# Mutating a nanobody against Chromobacterium membrane-associated Zn-dependent protease 1

The target is membrane-associated Zn-dependent protease 1 from Chromobacterium.

Target sequence: MAEAKPHLLFHMGVGANGQFAVKGTIQNQGDRPVDHGYVVVSMRDKGCRSIGDQLQTFGNVMPGQKLPFEVPVDGKLFSYRLSAFKAFDDMGYELPATDDTLKIIQAREKEDRAVCRKERGRTSE

Starting nanobody, numbered sequentially along the chain: EVQLVESGGGLVQPGGSLRLSCAASGFTFSSYYMSWVRQAPGKGLEWIGRISTGGSTDYNPSLQSLVTISRDNSKNTLYLQMNSLRAEDTATYYCARNSPYMILGIDYWGQGTTVTVSS

Every structure and outcome here is a model's prediction, untested by experiment.

## Step 1: M102S/I106L

Introduced into the starting nanobody, M102S/I106L produces a predicted gain in binding. In CDR3, M102 lies against target L77, F78 and Y80 and makes a main-chain hydrogen bond to F78; serine trades all this for contact with target S79. L106 keeps the backbone bond to target G13, adds one to G15 and packs against M12. Better pairing with that target strand may outweigh the lost methionine contacts, though the two mutations cannot be separated. This variant becomes the current lead.

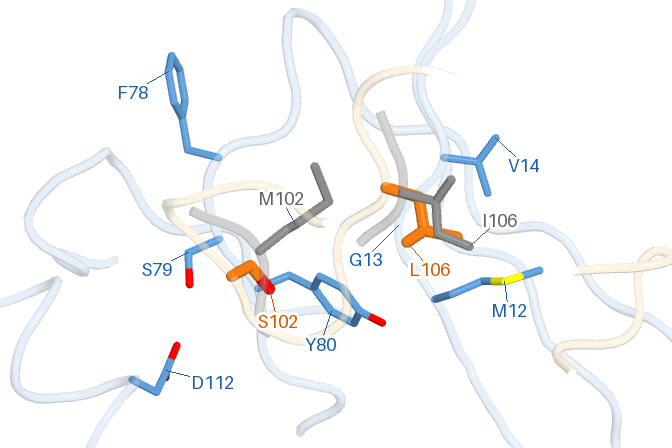
M102S/I106L near target M12, G13 and F78 to Y80, with old side chains gray, new ones orange and target residues blue. These views use one predicted model apiece and draw its polar contacts as dashes; only those that persist from model to model count as bonds in the text.

## Step 2: Y33H/S56E/D58V

When binding is modelled, Y33H/S56E/D58V hurts it badly. In the lead, CDR1 Y33 hydrogen-bonds to target E111. In CDR2, S56 grazes target R108, while D58 forms a salt bridge with that arginine and rests against target I104. Valine cannot keep the bridge and histidine may fall short of E111, but the variant has no reliable pose in which to check this.

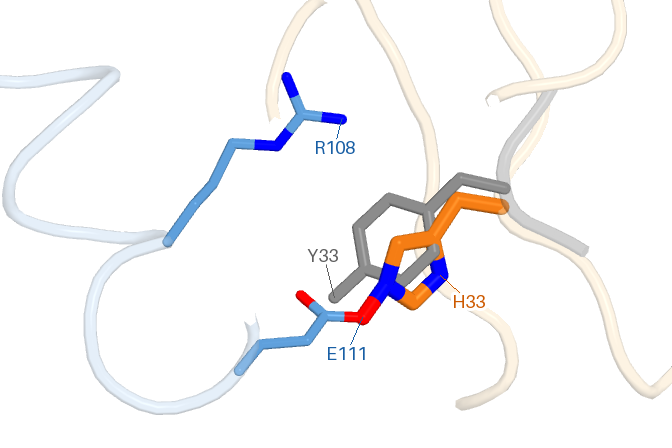
Y33H beside target R108 and E111.

## Step 3: P100V/I103T/L104M

The variant P100V/I103T/L104M gains predicted affinity. Where P100 only brushes target V115, V100 makes a backbone hydrogen bond to target R108. T103 keeps the contact with R108 and adds target I105. M104 retains the main-chain bond to target G13 and the packing with Y80 and I105, and also reaches target H11 and I104. Nanobody R50 gains a hydrogen bond to the I104 backbone.

Flexible methionine plausibly suits this space between the target's strands and helix, and removing proline may let CDR3 adjust. All three mutations are carried forward and share the credit.

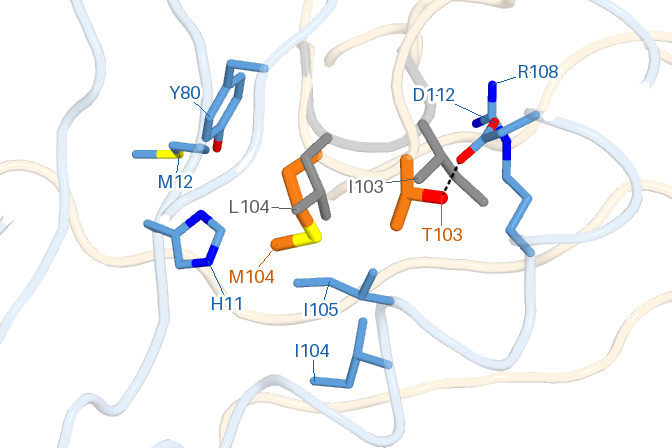
L104M and I103T among target H11, Y80, I104, I105 and R108.

## Step 4: S102Y/T103Y/L106Y

Placed in the current lead, S102Y/T103Y/L106Y produces a large loss in predicted binding. Beforehand, S102 touches target S79, T103 sits against target I105 and R108, and L106 meets target M12. No convincing complex emerges with the tyrosines. Three aromatic rings may simply be too bulky for a loop lying this close to the target.

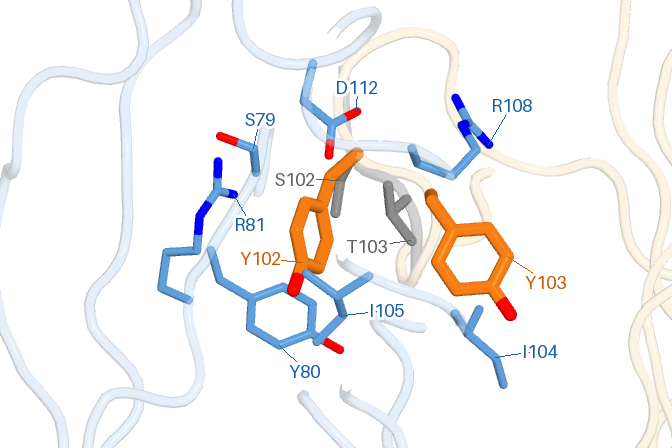
S102Y and T103Y near target S79, Y80, I105 and R108.

## Step 5: S99E

Binding is computed for S99E, and it suffers severely. CDR3 S99 makes a backbone hydrogen bond to target R108, which glutamate could in principle keep, yet the variant cannot be placed with confidence. The contacts do not explain this; the added length or charge may disturb the loop.

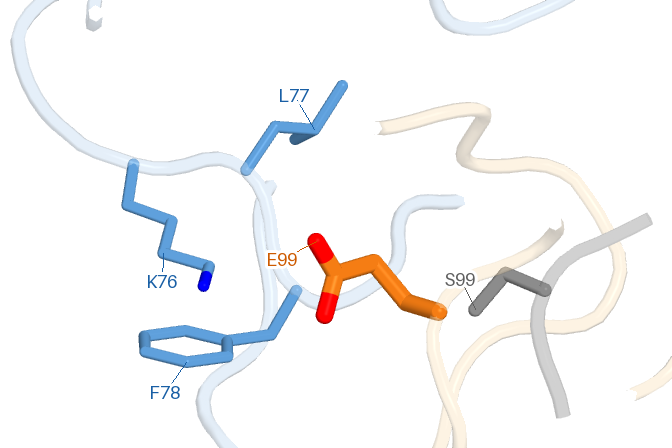
S99E with target K76, L77 and F78.

## Step 6: Y101K

For variant Y101K, predicted affinity falls sharply. This CDR3 tyrosine packs against target K46, F78, V115 and E119. Lysine keeps only E119, with which it forms a salt bridge. Elsewhere, nanobody E46 loses its bridge to target K66, while nanobody D58 gains one to target R108. A charge pair seems a poor substitute for a broad ring touching both loop and helix residues of the target.

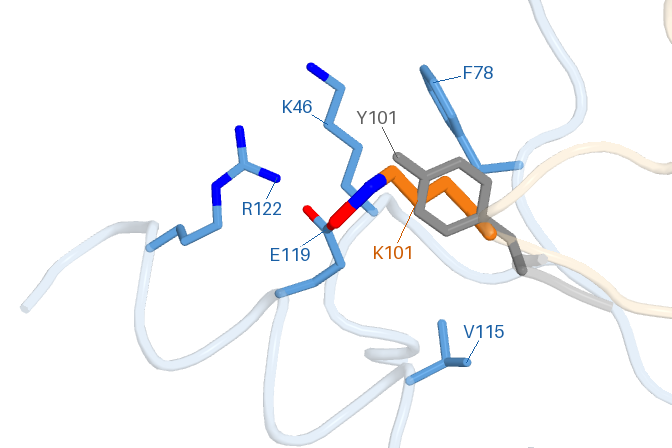
Y101K among target K46, F78, V115 and E119.

## Step 7: S102P/T103L

In the current lead, S102P/T103L produces a steep loss in predicted binding. The original residues contact target S79, I105 and R108, and their replacements yield no trustworthy pose. Proline restricts the backbone and leucine swaps a hydroxyl for hydrophobic bulk, so either could upset this part of CDR3.

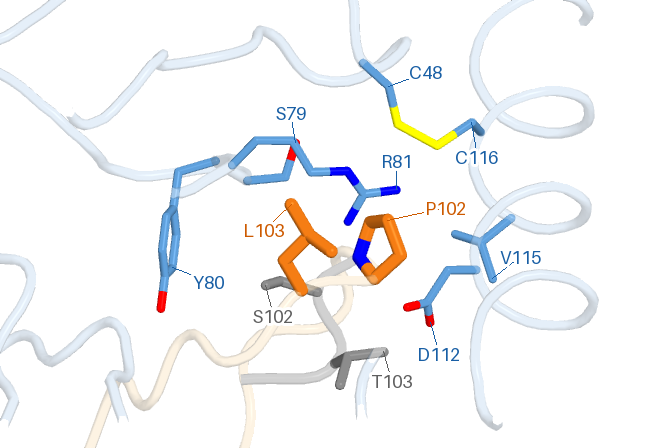
S102P/T103L near target S79, Y80, D112 and V115.

## Step 8: Y101G/G105E/L106I

Evaluated in the model, Y101G/G105E/L106I greatly hurts binding. It removes the ring lying on target K46, F78, V115 and E119, puts a charge where glycine skims target G13, and reshapes the side chain against target M12. Any of these could be costly, and the bound arrangement is too uncertain to say which.

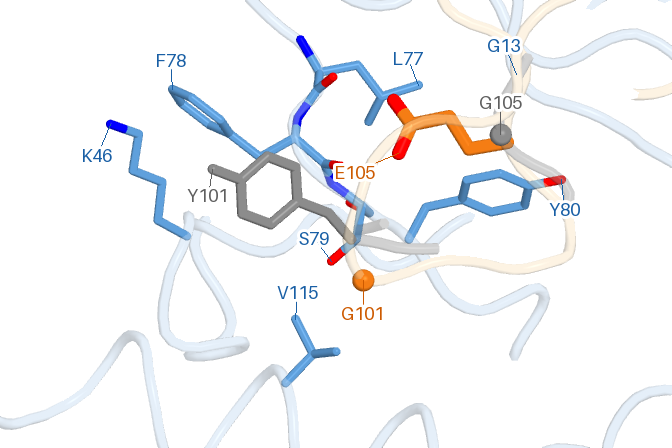
Y101G and G105E with target G13, K46, L77, F78 and V115.

## Step 9: T103I/M104L/L106I

The variant T103I/M104L/L106I shows a large drop in predicted affinity. Reverting position 103 loses its contact with target I105, and reverting 104 loses target H11 and I104. I106 makes backbone bonds to target G13 and G15 but leaves M12. The hydrogen bonds from nanobody R50 and V100 to the target helix also disappear. Strand pairing apparently cannot make up for thinner packing and a looser hold on the helix.

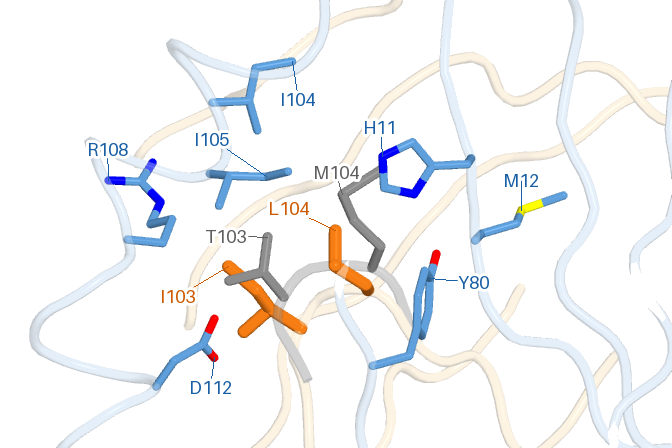
M104L and T103I among target H11, Y80, I104, I105 and R108.

## Step 10: R50S/N98S/S102I

Added to the current lead, R50S/N98S/S102I produces a heavy loss in predicted binding. In CDR2, R50 packs against target I104 and bonds to its backbone, whereas the short serine only grazes target R108. In CDR3, position 98 loses its marginal contact with R108, and position 102 shifts from target S79 to Y80. Nanobody S99 and V100 both lose their backbone bonds to R108, again suggesting that the hold on the helix matters.

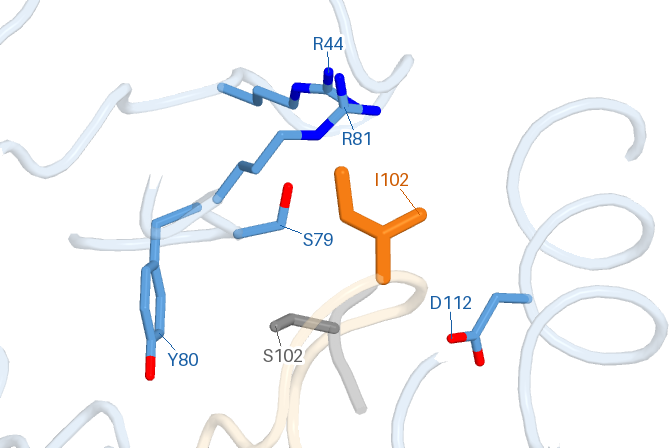
S102I near target S79, Y80 and R81, with the old nanobody superimposed on the new pose.

## Step 11: V100I/L106E

Modelling V100I/L106E shows it hurting binding severely. In the lead, V100 makes a backbone bond to target R108, and L106 pairs with target G13 while leaning on M12. A carboxylate beside that methionine is an obvious suspect, but without a dependable structure or separate variants this remains an inference.

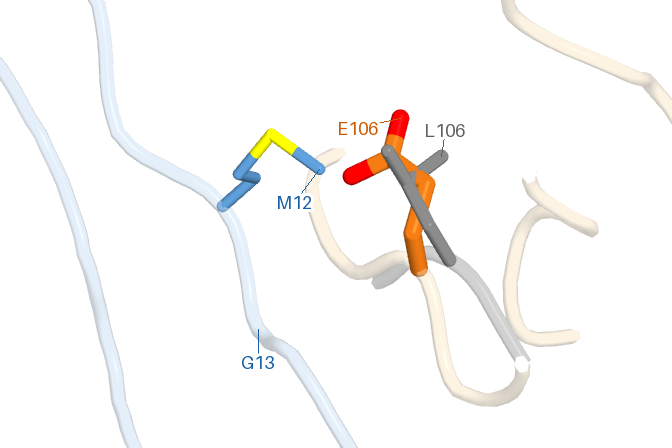
L106E beside target M12 and G13.

## Step 12: G105L

With variant G105L, predicted affinity rises sharply. Glycine scarcely reaches target G13, whereas leucine packs against G13, L77 and F78, probably filling a vacant hydrophobic space. In CDR2, R50 and D58 give up packing on target I104 and engage target R108, the aspartate through a salt bridge. G105L alone accounts for the gain and joins the current lead.

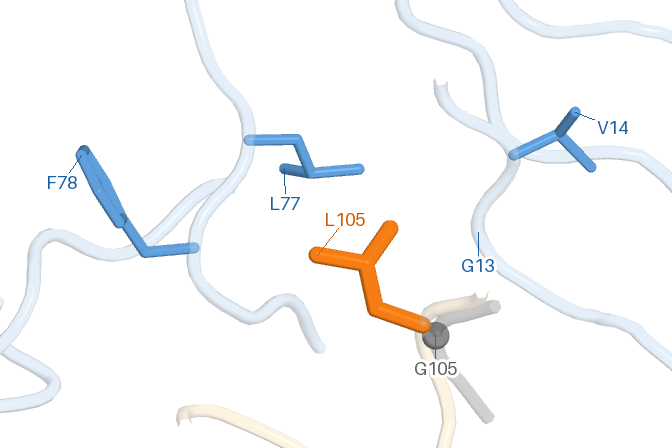
G105L with target G13, V14, L77 and F78.

## Step 13: S52E/S102N/L106M

Introduced into the current lead, S52E/S102N/L106M produces a large predicted loss in binding. The new contacts look attractive: CDR2 E52 forms a salt bridge with target R108, which serine hardly touches; N102 adds hydrogen bonds to target S79 and the Y80 backbone; and M106 picks up target M12.

However, E52 also sits near the like charge of target E111. Nanobody R50 loses its bond to target I104, and both R50 and T103 stop packing against R108. These costs along the helix may outweigh the additions.

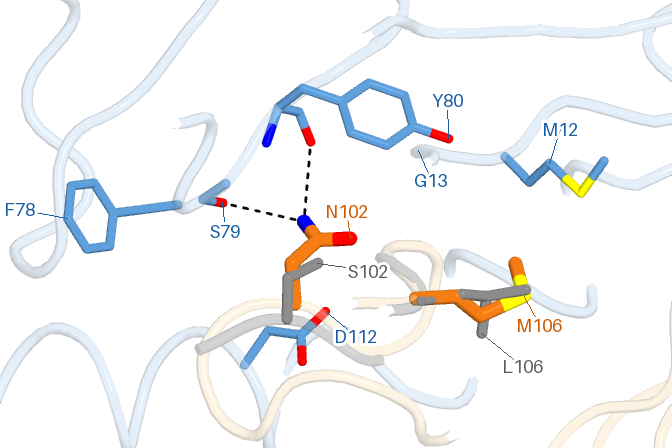
L106M and S102N near target M12, G13, S79 and Y80.

## Step 14: S102M/T103I/L105G

Binding is computed for S102M/T103I/L105G and comes out far weaker. M102 extends beyond target S79 to F20, F78 and Y80. But I103 loses the hydrogen bonds that T103 now makes to target D112, and G105 gives up the packing on target L77 and F78. Given step 12, removing the leucine probably explains much of the loss.

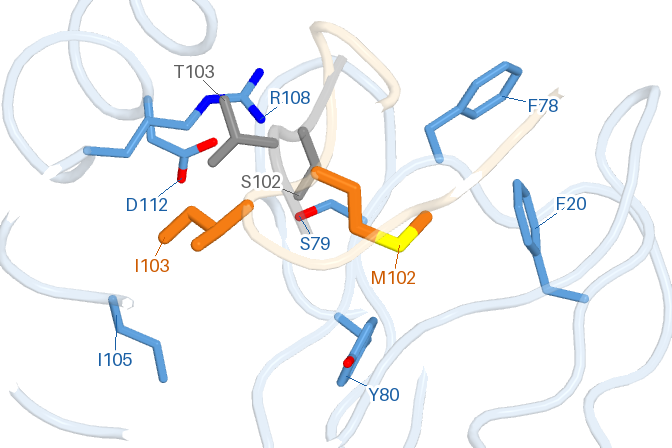
S102M and T103I among target F20, F78, Y80, R108 and D112.

## Step 15: R50K/L105V

The variant R50K/L105V loses predicted affinity. K50 stays close to the positive charge of target R108 but lacks arginine's hydrogen bond to the target I104 backbone. V105 keeps target G13 and L77, exchanging F78 for F20 and Y80. Framework L45 and E46 also lose their packing on target M12 and F10, respectively. Either mutation could be responsible, and neither is kept.

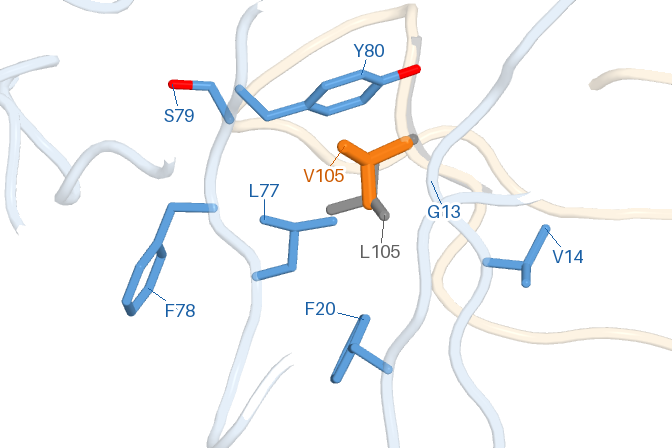
L105V among target G13, F20, L77, F78 and Y80.

## What this target wants from a binder

The best design is the lead from step 12, carrying P100V/M102S/I103T/L104M/G105L/I106L. It is predicted to bind far better than the start, with a confidently modelled interface.

Final sequence: EVQLVESGGGLVQPGGSLRLSCAASGFTFSSYYMSWVRQAPGKGLEWIGRISTGGSTDYNPSLQSLVTISRDNSKNTLYLQMNSLRAEDTATYYCARNSVYSTMLLDYWGQGTTVTVSS

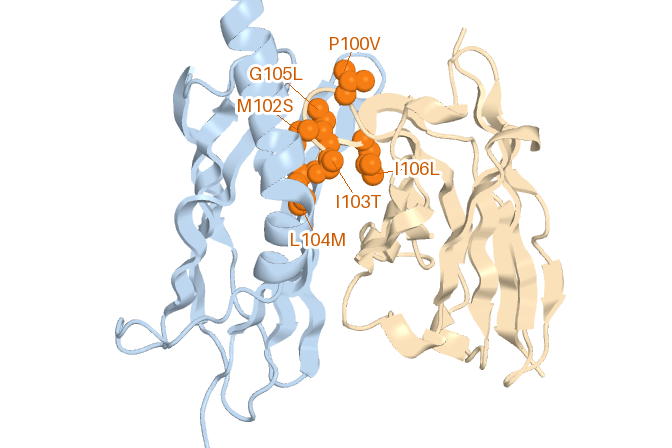
The whole final complex, with the target pale blue, the nanobody pale orange and side chains that differ from the start as orange spheres.

The predictions favor a CDR3 whose backbone at 104 and 106 pairs with the target strand at G13 and G15, surrounded by hydrophobic packing. The clearest side-chain preferences are leucine over glycine at 105, against target L77 and F78; tyrosine over lysine at 101, spanning target F78 and E119; and serine over glutamate at 99. Valine at 100, small polar residues at 102 and 103, methionine at 104 and leucine at 106 are supported only in combination.

Along the target helix, the favored design has hydrogen bonds from Y33 to target E111, from R50 to the target I104 backbone and from T103 to target D112, plus a salt bridge from D58 to target R108. Framework V37, L45, W47 and W109 cover target F10, M12 and V14, although none of these positions is varied.

The predictions argue against crowding CDR3 with aromatic rings, introducing charge at 99 or 101 (and possibly 105 or 106), and gaining a salt bridge at the expense of existing packing and hydrogen bonds.